A binder for this site on NADPH-dependent FMN reductase from Pseudomonadota has to cope with mixed chemistry. Aromatic and aliphatic side chains lie among arginines, serines and exposed backbone groups. Covering nonpolar surface releases water favorably, but covering a polar group carries a cost unless it finds a new partner.

The target sequence: MKLVAISGSLRQASFNTRLGRLMADLSPAGCEVVLKGLHGIPLYNADDEEARGIPEAVEALRGEIKAADGLILITPEYNGAMPGVLKNALDWLTRPGEEMKPTFGHRPTALAGATPGAWGTAMAQSGALINLRQLGVNLFPDFLRVSRAGTVLGDGEVDAKLRDQVGAWLERFVEFARG

The starting design, a helical minibinder of 94 residues: HHEKLVKYVERFIDQVFEDFIEEFKEYLEENGNDPVEAKRLLSEFQQKLKELVDAYKQQDDELSKEDVEELEKKAEEYFNKFSKLFLEFYFKRQ

The predicted pose of the binder on its target:
């Protein structure tokens, strides 16, 4: 089984990228979790699509999603919502329009996120429910929120309780993705 | 499909509330003499839960008026449970 985890942050030191790296390290038995980023994806512009088609970075990411058995979106929370870079990537990934169903339709998809505060990206995840329903994913209704990320995902060792929580959450998502 | 969306939203709210109850209990155990911060966290949770429900009110083509009323009632039930827990903590500190 292969799962693709997408970090919604471009920042090198992002807690959400660290969470994605932890997921890859904790890959369940018989499963490979692969972390992907959003670097190199330009801003969506329909004139650019018309003139030059789909960027290579978008095609590569779409190929990874299509080849995977499940998708994990790891979203930061900026201004109570997912970051613009993540929404932009989702917009590109549905282009051309006939790619929306092959890319997202019925695909097992999970939401996760990490913040320094108490919310663990709850507002970003809430907004994403609507977007993901529109894309037609098979949404995993067990949402991972990591609060106090500076403590549990800081520069030192990952908190042991968090490691157990993420590992158990991944096992439940694997079971969900199998059907 | 409106019925499926409201079920995901209800489950999401359930999970958020359960997570905050556990975080609130841990905070009280670790910081037992600071009811001001406990009240602040309660107020923050109340505001965020209201914001979650309010965001869905703008989704007329995704959720019906009845769906939103159900979510509001569920949020009120969770808020009452959280408030009761806070009051029990406050009187215990007396």
């Amino acid at each position: 089984m292969k799962l693709v985890a997408i970090s919604g942050s471009l920042r090198q030191a992002s807690f959400n990228t660290r969470l994605g790296r932890l997921m890859a390290d904790l890959s369940p038995a018989g499963c490979e979790v692969v972390l992907k980023g959003l670097h190199g994806i330009p801003l969506y512009n329909a004139d650019d699509e018309e003139a030059r088609g789909i960027p290579e970075a978008v095609e590569a990411l779409r190929g990874e999603i299509k080849a995977a058995d499940g998708l994990i979106l790891i979203t930061p929370e900026y201004n109570g919502a997912m970051p613009g870079v993540l929404k932009n990537a989702l917009d590109w990934l549905t282009r051309p329009g006939e790619e929306m169903k092959p890319t997202f339709g019925h695909r097992p998809t999970a939401l996760a996120g990490a913040t320094p505060g108490a919310w663990g990206t709850a507002m970003a995840q809430s907004g994403a429910l609507i977007n993901l329903r529109q894309l037609g994913v098979n949404l995993f209704p067990d949402f991972l929120r990591v609060s106090r990320a500076g403590t549990v995902l800081g520069d030192g060792e990952v908190d042991a309780k968090l490691r157990d929580q993420v590992g158990a959450w991944l096992e439940r998502f694997v079971e969900f993705a199998r059907g | 499909h409106h019925e499926k969306l409201v079920k995901y939203v209800e489950r999401f709210i359930d999970q958020v509330f359960e997570d905050f109850i556990e975080e609130f209990k841990e905070y009280l155990e670790e910081n037992g003499n600071d009811p001001v911060e406990a009240k602040r966290l309660l107020s923050e949770f109340q505001q965020k839960l209201k914001e979650l429900v309010d965001a869905y009110k703008q989704q007329d083509d995704e959720l019906s008026k009845e769906d939103v009323e159900e979510l509001e009632k569920k949020a009120e039930e969770y808020f009452n449970k959280f408030s009761k827990l806070f009051l029990e903590f406050y009187f215990k500190r007396q």

All structures and binding effects here are computed, not measured. Each variant is made from, and compared with, the best design so far, called the parent.

## Variant 1: K48E

K48E reverses a charge in the binder's helix 2. The starting design cannot be placed reliably on the target, so what the lysine touches is unknown. With K48E introduced, predicted affinity falls. The variant has no dependable placement either, leaving no contacts to explain the loss.

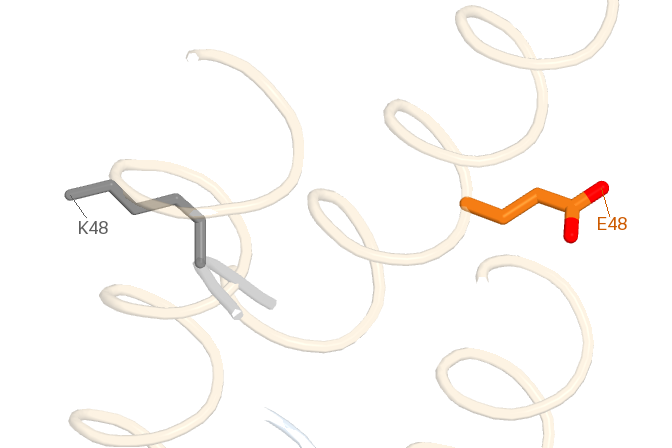
K48E, with the old binder laid onto the new pose, the old side chain gray and the new one orange; target residues, blue in close-ups, are too distant to draw. In every panel, a dashed line is a polar contact in that particular model; the text counts only contacts that most of the models share.

## Variant 2: F12E

F12E puts a carboxylate in place of an aromatic ring in helix 1, again with no known partners. With this replacement, the binder is predicted to hold the target less firmly. Its position remains uncertain, though losing a large nonpolar group could harm either its fold or its docking.

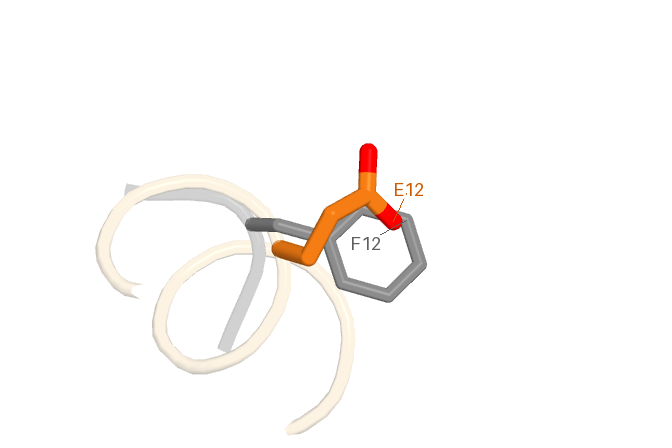
F12E, with the old binder laid onto the new pose and no target residue near enough to draw.

## Variant 3: K48T

K48T exchanges the helix 2 lysine for a short, neutral, branched residue. The modelled complex is less tight than the parent's, and its geometry is unresolved. Since glutamate and threonine both fare worse, lysine's length or positive charge may be useful here.

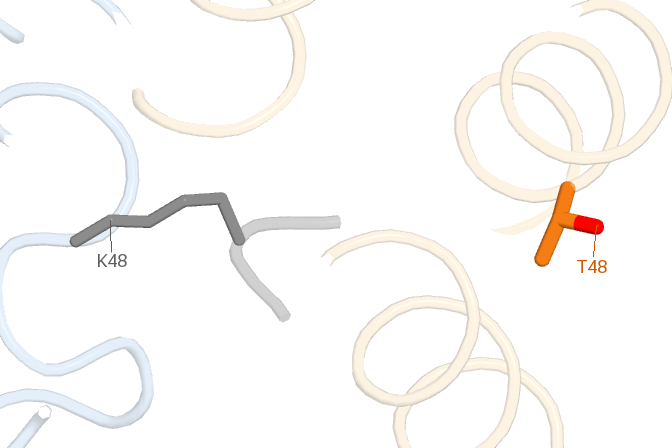
K48T, with the old binder overlaid on the new pose and no target residue within drawing range.

## Variant 4: E62D

E62D shortens an acidic loop residue of the binder, whose contacts are undetermined. When it is introduced into the parent, predicted binding is essentially unchanged. Keeping the charge may make this a mild change, but there is no trustworthy structure to check. E62 stays.

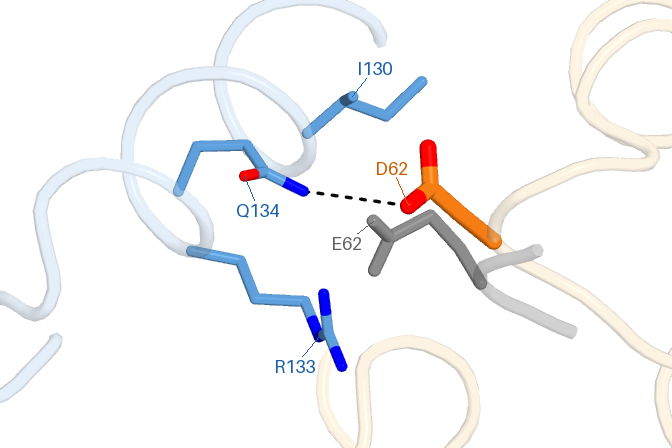
E62D, shown with target I130, R133 and Q134.

## Variant 5: K4D

K4D reverses a charge in the loop near the binder's amino terminus, where the lysine has no established partner. Modelled with the target, the variant seems a weaker binder. It finds no settled orientation, so the cause is unclear, and the starting design remains the parent.

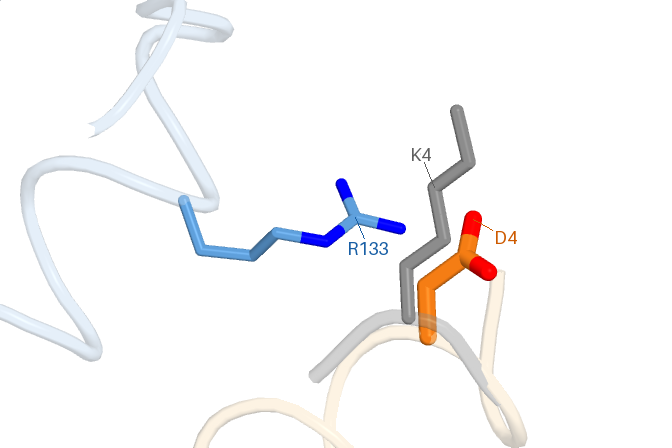
K4D, shown with target R133.

## Variant 6: A55M

A55M replaces a methyl group in helix 2, its contacts unknown, with a long, flexible thioether. With A55M introduced, predicted affinity rises.

The binder now has a credible position, with M55 lying against target S126, G127 and I130. Glycine leaves a hollow on a helix surface, and methionine plausibly reaches into it where alanine cannot. A55M is carried forward.

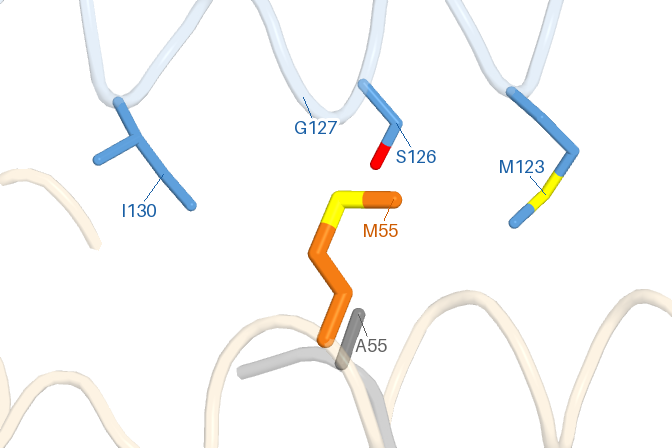
A55M, shown with target M123, S126, G127 and I130.

## Variant 7: F12W/E44D

F12W enlarges the helix 1 ring that rests against target A122, Q125, S126, L129, F143 and R145. E44D shortens a helix 2 residue that touches and hydrogen bonds to target W119. With both, the binder is predicted to hold the target far less firmly.

The defined binding mode disappears. Tryptophan may be too bulky for such enclosed surroundings, or aspartate too short to reach W119, but the two effects cannot be separated. Neither replacement is kept.

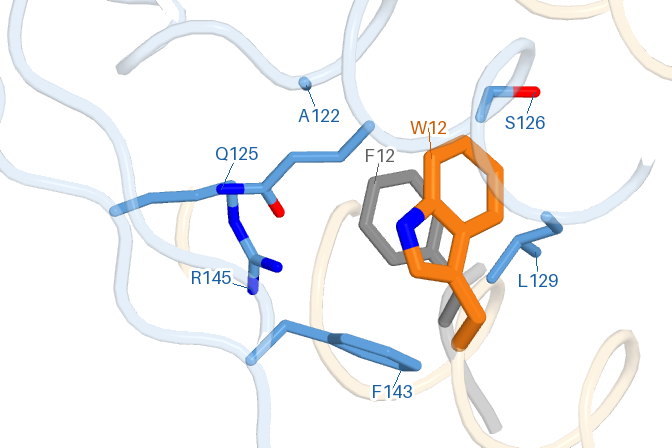
F12W, shown with target A122, Q125, S126, L129, F143 and R145.

## Variant 8: F20M

F20M removes a helix 1 ring that leans on target W119. The resulting complex is computed to be less tight than the parent's, and the binder can no longer be placed with confidence. In this parent, a rigid ring may support the target's indole better than a flexible chain does. F20 stays.

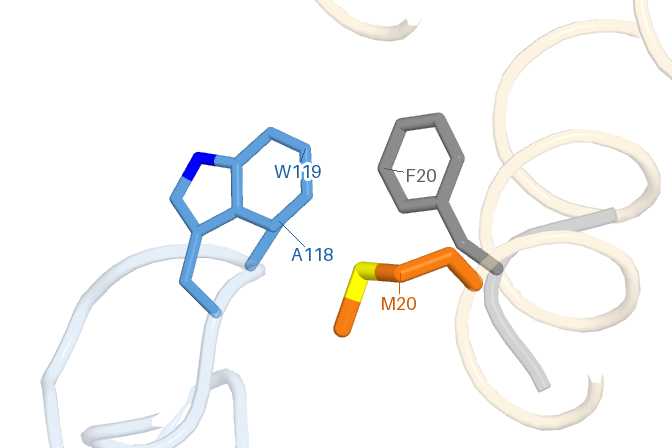
F20M, shown with target A118 and W119.

## Variant 9: D19Q

In helix 1, D19 forms a salt bridge with target R145, and D19Q substitutes a longer, neutral amide. When it enters the parent, predicted binding improves.

Q19 hydrogen bonds to the backbone of R145. Elsewhere, binder L5 meets target R133, binder F20 meets target A118, and binder E23 hydrogen bonds to target S147. An exposed salt bridge competes with water and can be worth little, while the backbone bond may help seat the whole helix. D19Q is carried forward.

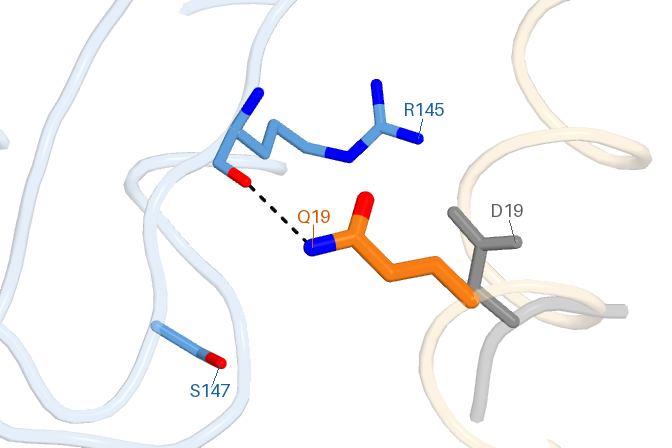
D19Q, shown with target R145 and S147.

## Variant 10: L5F

L5F adds an aromatic ring at the start of helix 1, where leucine touches target R133. In the modelled complex, this variant appears to be a stronger binder.

F5 keeps that contact and also reaches target L129 and I130. The wider nonpolar coverage probably outweighs the loss of a hydrogen bond between the backbone of binder E3 and target R133. L5F joins the parent.

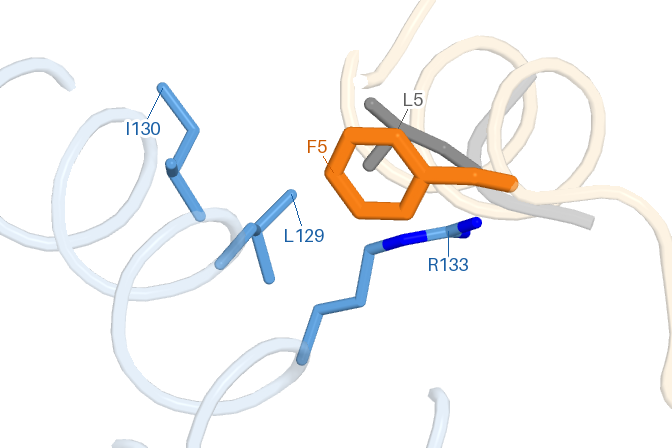
L5F, shown with target L129, I130 and R133.

## Variant 11: Y8L/L52I

Y8L replaces a helix 1 tyrosine lying against target L139 and P141. L52I reshapes a helix 2 leucine that only grazes target M123 and S126. With the pair introduced, computed affinity rises.

L8 keeps both of tyrosine's partners, suggesting that they do not require a ring, while I52 settles against M123. A better fit at either position could account for the gain. Both replacements are carried forward.

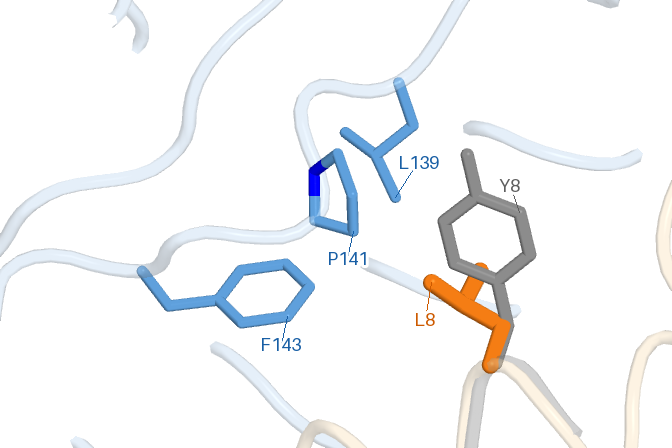
Y8L, shown with target L139, P141 and F143.

## Variant 12: K4R/V16N

K4R alters a loop residue with no lasting target contact. V16N puts an amide in helix 1, where valine nestles among target W119, A122 and R145. With both, the binder is expected to hold the target much less firmly.

R4 still has no steady partner, and N16 trades valine's packing for a hydrogen bond to R145. Binder Q19 loses its bond to the R145 backbone, E23 its bond to target S147, and F20 its contact with target A118. New packing by binder F20, F45 and I52 does not appear to compensate. The contacts point toward V16N, although this pair alone cannot assign blame. The parent stands.

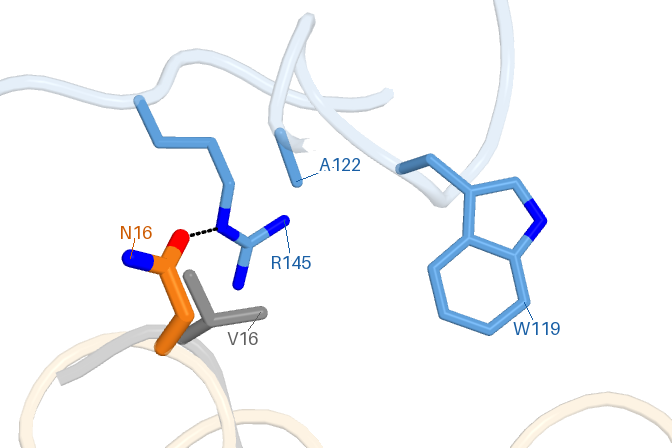
V16N, shown with target W119, A122 and R145.

## Variant 13: F20M/E62V

F20M replaces the ring that now touches target A118 and W119. E62V removes the loop carboxylate that forms a salt bridge with target R133 and a hydrogen bond with Q134. The complex is predicted to be about as tight as the parent's.

M20 retains W119, binder F45 also reaches it, and V62 just brushes target I130 and R133. The bonds from binder Q19 to the target R145 backbone and from binder E23 to target S147 vanish. These contacts do not explain the even result. Since F20M alone hurts an earlier parent, either E62V offsets it or the present interface tolerates it better. Neither replacement is adopted.

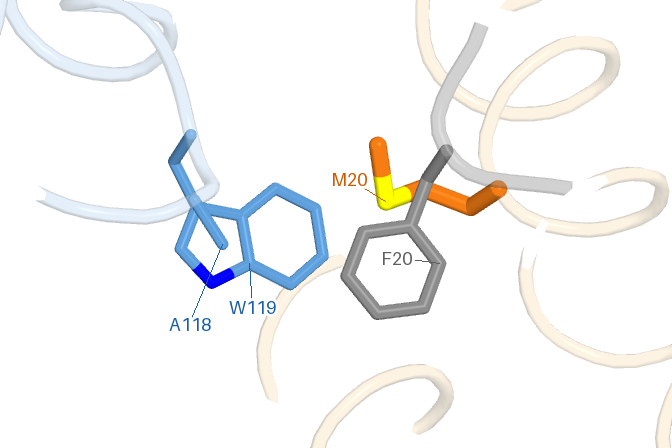
F20M, shown with target A118 and W119.

## Variant 14: Y56F

In helix 2, Y56 lies against target S126 and I130 and hydrogen bonds to both the side chain and backbone of S126. Y56F deletes only its hydroxyl. When this is introduced into the parent, predicted binding weakens.

F56 touches target S126, L129 and I130 but cannot form those bonds. Binder F5, F12 and V16 lose contact with target I130, A122 and W119, respectively. Binder Q15 gains a hydrogen bond to target R145, and binder E26 and E30 gain salt bridges to target R148, apparently too little in return. The hydroxyl likely helps keep the surfaces aligned, and Y56 stays.

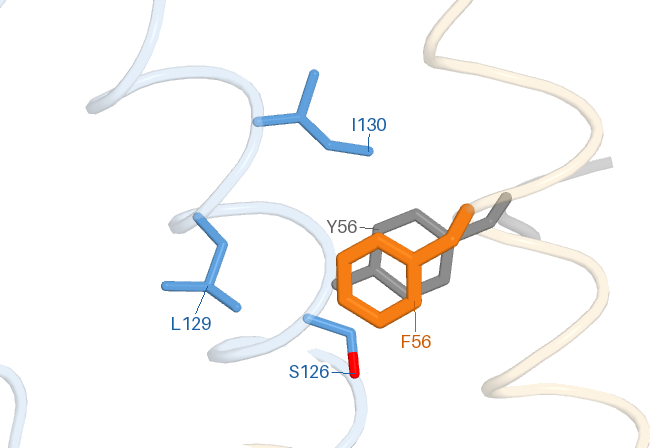
Y56F, shown with target S126, L129 and I130.

## Variant 15: V16N

V16N now comes alone, replacing the valine that contacts target W119, A122 and R145. Modelled with the target, the variant seems a far weaker binder.

N16 touches and hydrogen bonds to R145 but abandons W119 and A122, and binder F20 again loses target A118. Added packing by binder I52 and M55 does not rescue it. V16N is therefore enough for a large predicted loss without K4R, probably because an amide is costly to strip of water in nonpolar surroundings. V16 stays.

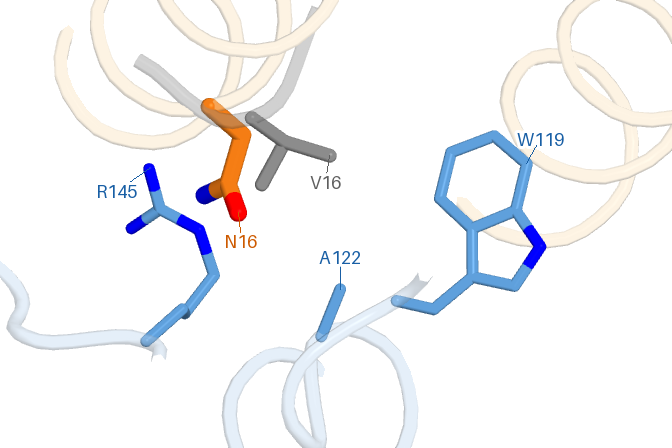
V16N on its own, shown with target W119, A122 and R145.

## What the target wants

The best design is variant 11, which carries L5F/Y8L/D19Q/L52I/A55M. It has a confidently modelled interface and is predicted to bind far better than the starting design.

Its sequence: HHEKFVKLVERFIDQVFEQFIEEFKEYLEENGNDPVEAKRLLSEFQQKLKEIVDMYKQQDDELSKEDVEELEKKAEEYFNKFSKLFLEFYFKRQ

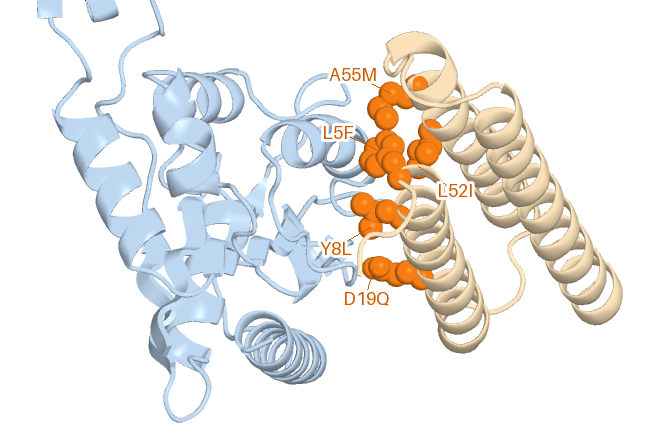
The whole final complex, with the target pale blue, the binder pale orange and side chains that differ from the start as orange spheres.

The predictions favor two binder helices that cover the target's helical surface from A122 to R133 with nonpolar side chains. Binder F12 sits centrally, a phenylalanine at position 5 extends the coverage, and a methionine at 55 reaches over target G127. Target W119 is surrounded by binder V16, F17, F20, E44 and K48, with the clearest case for a compact hydrophobic residue at 16. Aliphatic residues at binder positions 8 and 52, favored as a pair, meet target L139 and P141 on one side and M123 on the other.

The favored polar contacts include bonds to the target's backbone, from a glutamine at binder position 19 to R145 and from a tyrosine at 56 to S126. Salt bridges are a poorer guide, since predicted binding improves in one variant that loses such a bridge and weakens in another that gains them.

The predictions argue against an amide at binder position 16, an acid at 4 or 12, removing the hydroxyl at 56, and exchanging K48 for glutamate or threonine. They also disfavor F12W/E44D together, while the cost of F20M depends on the surrounding sequence. Above all, they favor preserving close nonpolar packing and adding hydrogen bonds only where that packing survives.